Engineer: What surface of the target does this binder cover?

Analyst: It covers two helix ends and their adjoining loops on 5-carboxymethyl-2-hydroxymuconate isomerase from Cupriavidus. Every structure and binding outcome here is a prediction from modeled complexes, not a measurement.

Engineer: The target sequence is: MPHLITETTRQLADRIDFAQVFAGVHRELAGHGYAQLADLKSRLLVAEVALTGDDPEAGFIVTHLVMTNARPEPVQAAMAAVVLAHTAAAVRQAAFAGNVQVCVLHRLAAQGTYGKTVVVSPGAA

The starting design, a 67-residue minibinder, is: SMTPEELSELEIELFEIQEEANVFFDGAFERLEREGASPEEVAALAEAREAHNEVYLATMKELPGWS

Here is the predicted structure of the unmutated complex.
Amino acid sequence: MPHLITETTRQLADRIDFAQVFAGVHRELAGHGYAQLADLKSRLLVAEVALTGDDPEAGFIVTHLVMTNARPEPVQAAMAAVVLAHTAAAVRQAAFAGNVQVCVLHRLAAQGTYGKTVVVSPGAA
Amino acid sequence: SMTPEELSELEIELFEIQEEANVFFDGAFERLEREGASPEEVAALAEAREAHNEVYLATMKELPGWS
């Protein structure tokens, strides 16, 4: 159900292991009961052209936390805080030279239009 | 039947219970780590948290509007 769509610059993508960041986010979200582990889907998109203000040395990481069910605001805030904390920690560990803005945007998919199915591998029978 | 406001309040109340459980389990894991607990003790606590989370999520899935 929850999707994480993270957009960042090439410079940050080269310095941060986002697979590890996503794994940590997924584990904490599931460990706190905010989502089922198997329902969490995350991906990284790297911008071909990026600019923060007028500073070519600055970077950004923007995560869209897309929900398929309306959740009360405290639940949304708690989930966003997990994503923000893990992402910010990764930036600190990367020792990036410029300032980095880390943002989490909560998005709600339109009710009744979200579809999901599981295509089971023929070999899993 | 419940109004949208009553459902939102129920979800918030259930979430507050879950947050109290999270504080408990997070603290319990930190204590086990600090005290050098056995892998069996850590696994037992992890299983208890997973069981609690399963009940919480199953409860939430029964609420109207969950997909």

How do they meet?

Analyst: On the binder's first helix, E11 and I12 rest against target P72, and F15 sits among target Y34, P74, V75 and A78. Binder Q18, E19, N22 and D26 hydrogen-bond to target H32 or Y34. On the second helix, R49, N53 and L57 follow the target stretch from A30 to Q36, while the tail's W66 and S67 reach target N69 and R71.

Engineer: Take that as the template, our best design so far. What does S8N+E11Q do on the first helix?

Analyst: It ranks about the same, so the template stays. Binder position 8 still only grazes target P72, and Q11 leans on that proline as the glutamate does. Binder R49 and K61 gain hydrogen bonds to the target, with no evident benefit.

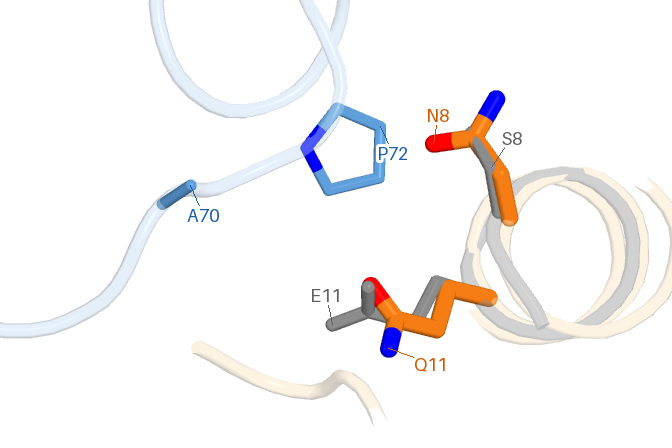
E11Q and S8N near target A70 and P72, with old side chains gray, new ones orange and target residues blue. The close-ups each come from a single predicted structure, whose polar contacts are dashed; the text counts only contacts that most of the models share.

Engineer: What about E19D+R49L, one substitution on each helix?

Analyst: That design is predicted to bind far worse, and the modeling finds no reliable placement for it. In the template, E19 hydrogen-bonds to target Y34 and R49 lies against target G31. Aspartate may fall short and leucine cannot offer polar contacts, but their effects can't be separated.

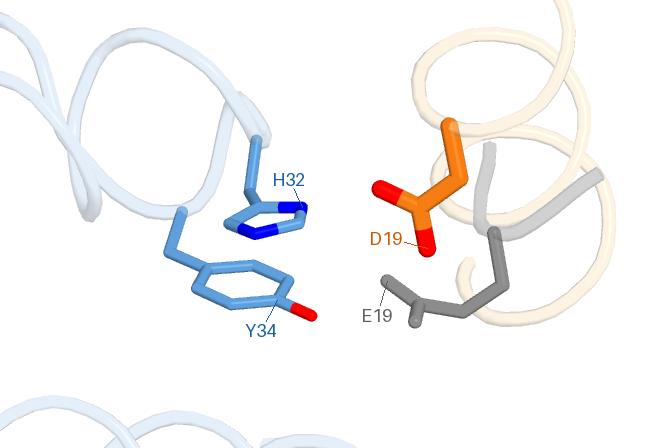
E19D beside target H32 and Y34.

Engineer: And E11F+F15I, a turn apart on the first helix?

Analyst: The pair is expected to hurt badly, again leaving no dependable model of the complex. The template's F15 spans four target residues, which a smaller, branched isoleucine may be unable to do. A ring at position 11 could also crowd target P72.

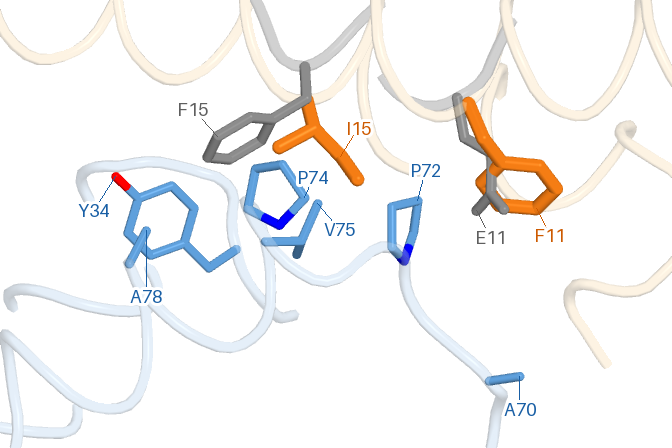
F15I and E11F, laid onto the earlier design's pose, with target Y34, P72, P74, V75 and A78.

Engineer: How does S8N fare alone?

Analyst: Its rank is essentially unchanged, and it isn't kept. Asparagine, like serine, merely brushes target P72 at the edge of the interface.

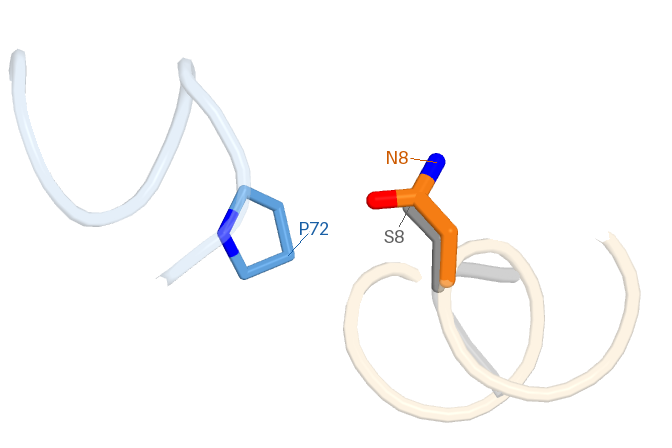
S8N next to target P72.

Engineer: What happens with S67D, at the binder's last residue?

Analyst: It ranks lower. The serine hydrogen-bonds to target N69, whereas the aspartate touches and bonds to target T68. This suggests that the tail is better served by a small, neutral partner for N69.

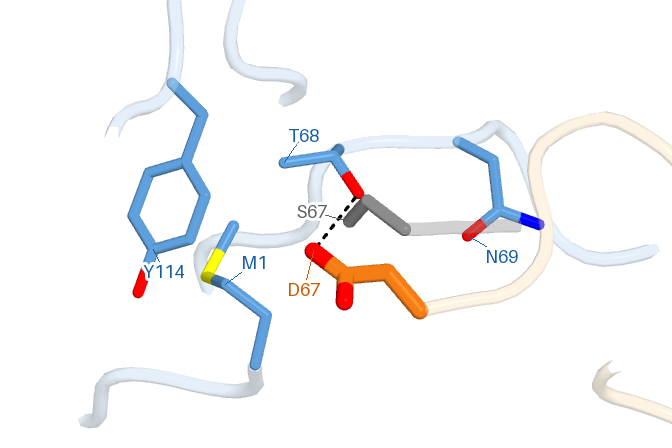
S67D near target T68 and N69, with the old binder laid onto the new pose.

Engineer: Suppose S8N is joined by a second-helix substitution, as S8N+E54Q.

Analyst: This design is predicted to bind better and becomes the template. Binder E54 has no lasting contact with the target, but Q54 hydrogen-bonds to target Q36, and an amide can donate as well as accept such bonds. Since S8N alone is neutral, E54Q is the likely source of the gain.

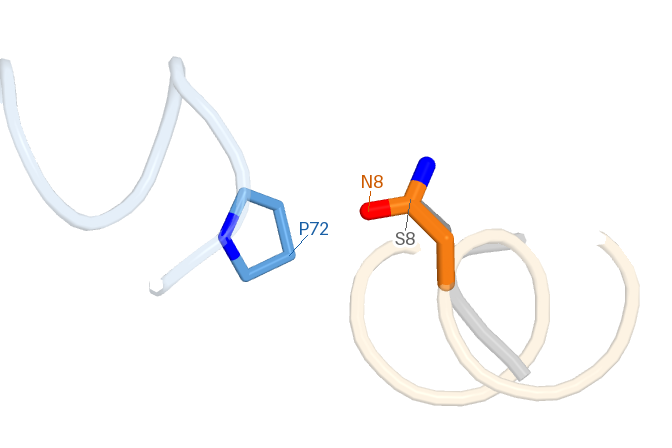
S8N and the neighboring target P72.

Engineer: What about A37G+W66Y, in the binder's connecting loop and tail?

Analyst: It ranks level with the template, so neither is carried forward. Position 37 stays clear of the target. Y66 keeps the tryptophan's contact with target R71 and adds a hydrogen bond, so either aromatic ring seems acceptable.

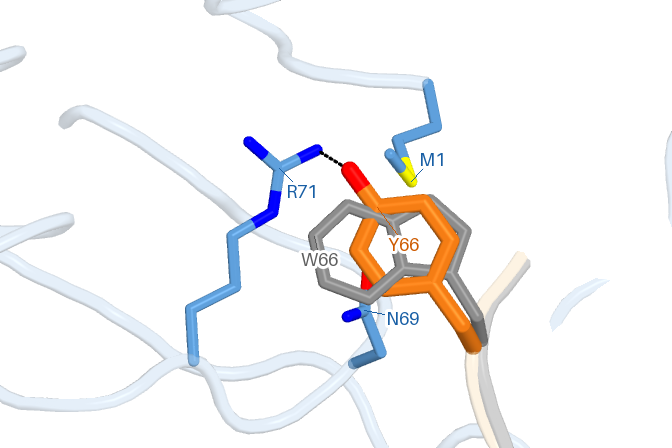
W66Y with target M1, N69 and R71.

Engineer: And E11Q+V23A+M60L, spread over both helices?

Analyst: Together they are expected to help, and all three enter the template. Q11 still rests on target P72, positions 23 and 60 have no regular target contact before or after, and binder W66 adds a contact with target N69. That explains little, and no single substitution can be credited.

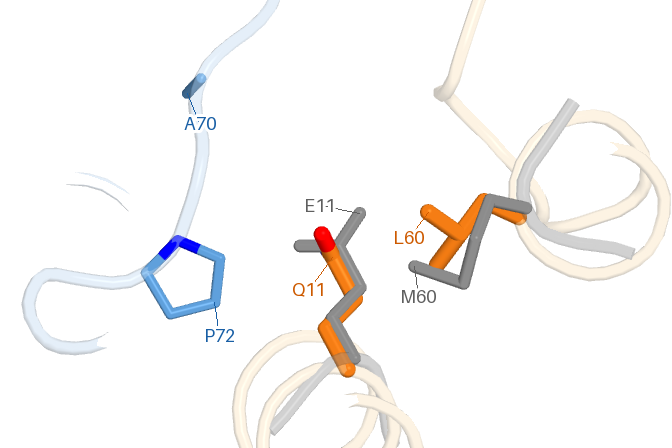
E11Q and M60L, shown with target A70 and P72.

Engineer: What does L14R do on the first helix?

Analyst: It ranks higher, giving a new template. Neither leucine nor arginine stays in contact with the target, yet binder Q11 now hydrogen-bonds to target R71 and the A70 backbone, and binder Y56 also bonds to R71. The effect looks indirect, perhaps through how nearby side chains settle or through the binder's reduced negative charge.

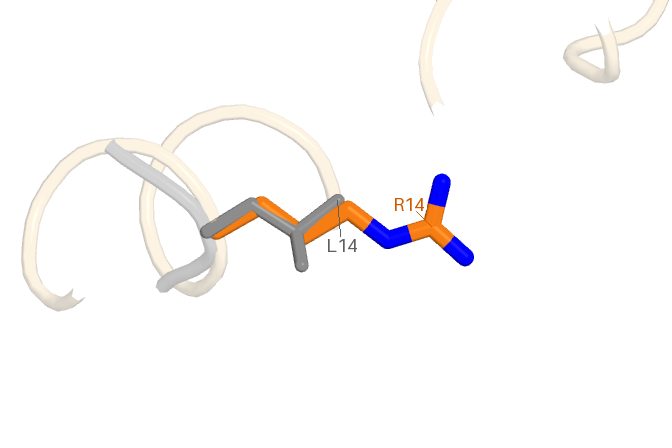
L14R, with no target residue close enough to be drawn.

Engineer: How about F15I+Q54T, one on each helix?

Analyst: Predicted binding is much worse. I15 touches target P72 and V75 but gives up Y34, P74 and A78, while T54 loses the bond to target Q36. Binder Q11 also loses both its hydrogen bonds. Each new side chain may be too short for its role, so the blame can't be assigned.

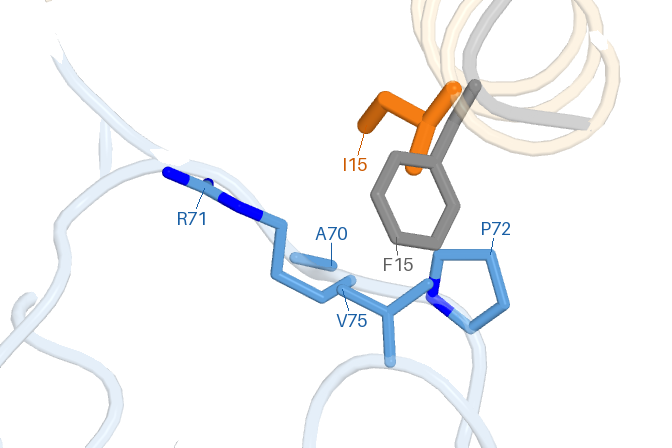
F15I near target A70, R71, P72 and V75, with the old binder laid onto the new pose.

Engineer: And N53Q+Y56W, both on the second helix?

Analyst: That design ranks far lower. N53 bonds to the backbone of target A30 and G31, but Q53 keeps only G31. W56 stays against target G33 and bonds to its backbone, yet loses the tyrosine's bond to target R71. The binder shifts, taking N8 and Q11 off target P72, possibly to accommodate the two larger side chains.

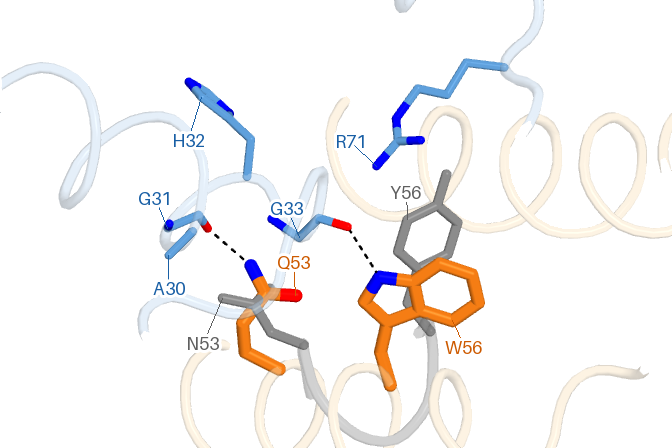
N53Q and Y56W with target A30, G31, H32, G33 and R71.

Engineer: What comes of D26H, further along the first helix?

Analyst: It is expected to make little difference, and the template stands. The histidine gives up the aspartate's contacts with target H32, and binder R49 loses its bond to target G31, while the backbone of binder G65 gains one to target Q111. Either that compensates or the lost contacts matter little.

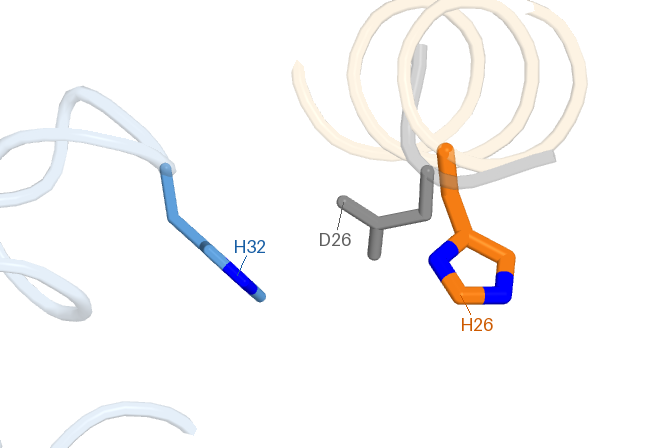
D26H beside target H32.

Engineer: What about Y56E on the second helix?

Analyst: It is predicted to bind worse. The tyrosine covers target G33 and hydrogen-bonds to target R71, while the glutamate does neither, despite a charge that could suit arginine. Binder Q11's hydrogen bonds also disappear. The ring's reach and flat face probably help hold this region together.

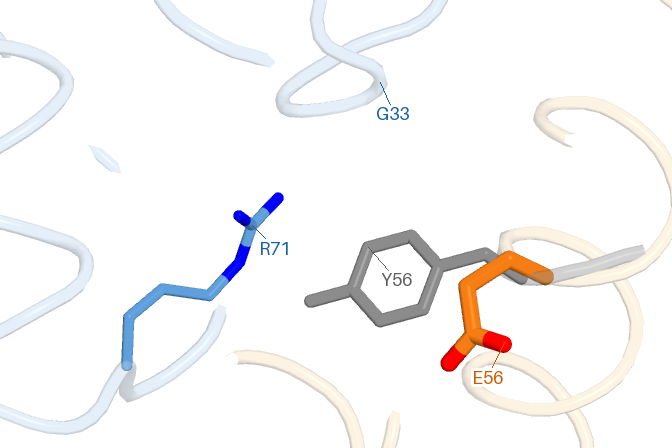
Y56E with target G33 and R71.

Engineer: And N53Y, a turn earlier?

Analyst: The rank falls sharply, and no trustworthy bound arrangement emerges. Asparagine fits close against target G33 while bonding to the A30 and G31 backbone. A tyrosine ring is probably too bulky there and cannot reproduce the amide's bonds.

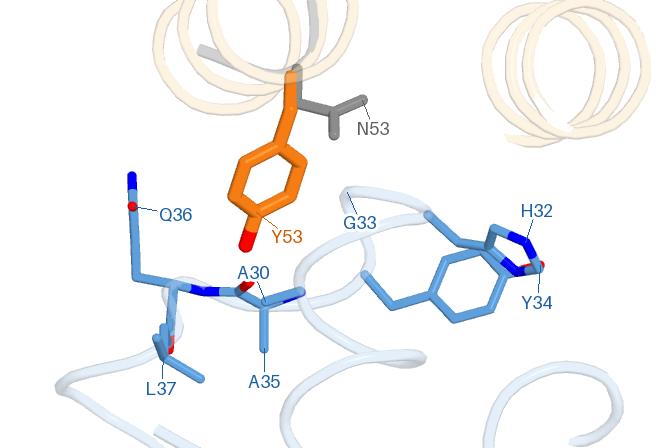
N53Y, laid onto the earlier design's pose, near target A30, H32, G33, Y34, A35 and Q36.

Engineer: What does N22Q do on the first helix?

Analyst: It is expected to hurt a great deal. Glutamine still touches target H32 but loses the bond to its backbone. The binder also loses D26's bond to H32, N53's bond to target A30 and Y56's contact with target G33. One extra methylene apparently misplaces the amide and unsettles both helices' contacts.

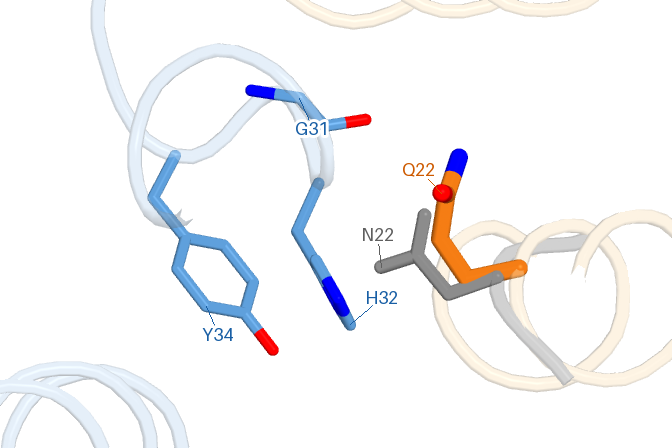
N22Q with target G31, H32 and Y34.

Engineer: How does Q11W+R49Q fare, with one substitution per helix?

Analyst: Far worse binding is predicted. W11 keeps contact with target P72 but loses the bonds to target A70 and R71, and binder N8, Q54 and Y56 each lose a contact. Q49 retains arginine's contacts with target G31. That points toward the tryptophan, though neither substitution is isolated.

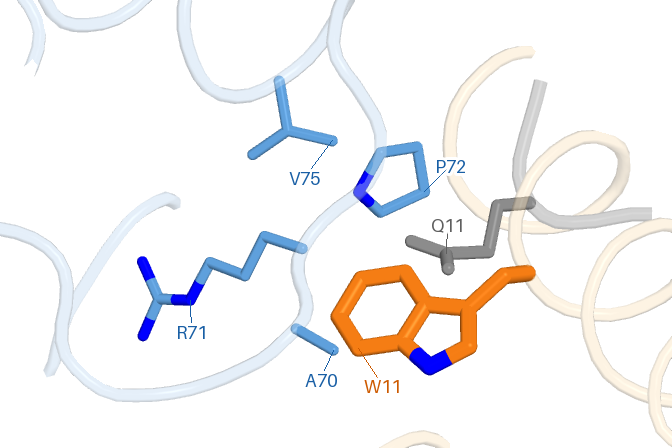
Q11W among target A70, R71, P72 and V75.

Engineer: And N8F+R49I, again on both helices?

Analyst: It ranks well below the template. F8 spreads over target A70, R71 and P72, but I49 scarcely reaches target G31 and cannot hydrogen-bond with its side chain. Binder D26 and Y56 lose their bonds to target H32 and R71. Either substitution could be responsible, and the added hydrophobic contact does not rescue the pair.

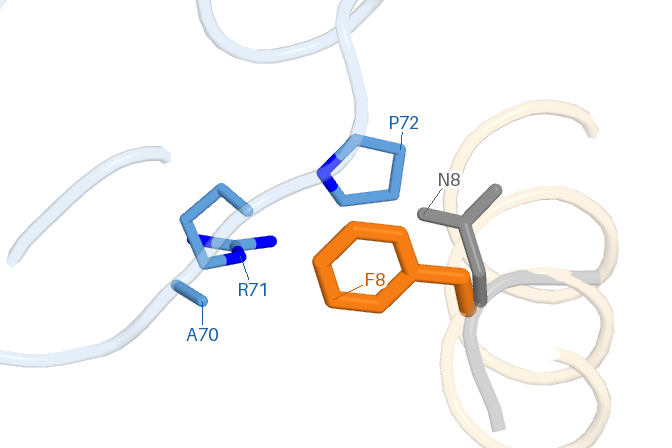
N8F beside target A70, R71 and P72.

Engineer: What about R49L+L57H on the second helix?

Analyst: The pair is expected to hurt. L49 only skims target G31, losing the backbone bond. H57 extends the leucine's contact with target Q36 to G33 and A35, but binder N53 leaves G33, and K61 replaces Q54 as Q36's bonding partner. The histidine may crowd its neighbors, or the missing arginine may be the cost.

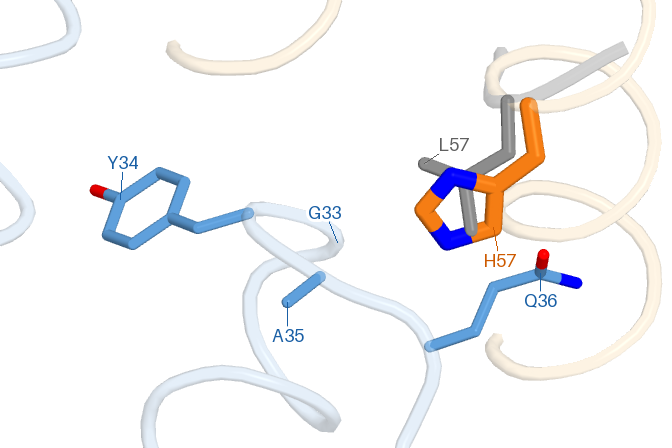
L57H along target G33, Y34, A35 and Q36.

Engineer: What does F15L do by itself?

Analyst: It is predicted to bind far worse, with no convincing placement on the target. Leucine is hydrophobic too, but likely lacks the size and flat shape to bridge target Y34, P74, V75 and A78. That reading also fits both designs containing F15I.

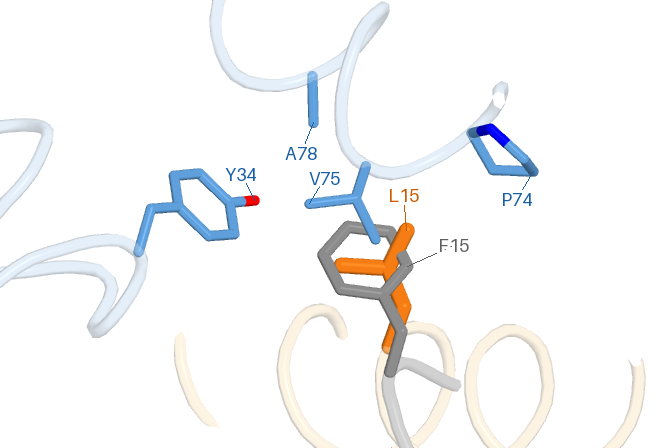
F15L with target Y34, P74, V75 and A78.

Engineer: Which design is best overall?

Analyst: The template carrying S8N+E11Q+L14R+V23A+E54Q+M60L ranks far higher than the start, and its interface is predicted with confidence.

Its sequence is: SMTPEELNELQIERFEIQEEANAFFDGAFERLEREGASPEEVAALAEAREAHNQVYLATLKELPGWS

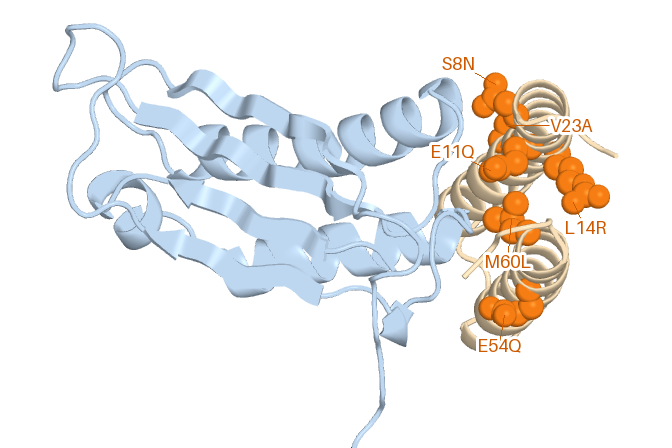
The whole final complex, with the target pale blue, the binder pale orange and side chains that differ from the start as orange spheres.

Engineer: So what does this target want from a binder?

Analyst: The predictions favor phenylalanine at binder position 15, bridging target Y34, P74, V75 and A78, and short amides at 22 and 53, bonding to the exposed backbone of target A30 to H32. Around that core, they favor tyrosine at 56 for target G33 and R71, glutamine at 54 for target Q36, and serine at 67 for target N69. Arginine at 14 is expected to help indirectly.

The evidence is less direct for Q11, E19 and R49, which change only alongside other substitutions, but the best design has a long polar side chain hydrogen-bonding to the target at each. Positions 26 and 66 appear more tolerant.

The predictions argue against smaller aliphatic residues at 15, longer or bulkier ones at 22 and 53, and acidic replacements at 56 and 67. More tentatively, they disfavor large rings at 11 and hydrophobic residues at 49. Extra contact is not expected to pay when it comes at the cost of the hydrogen bonds already in place.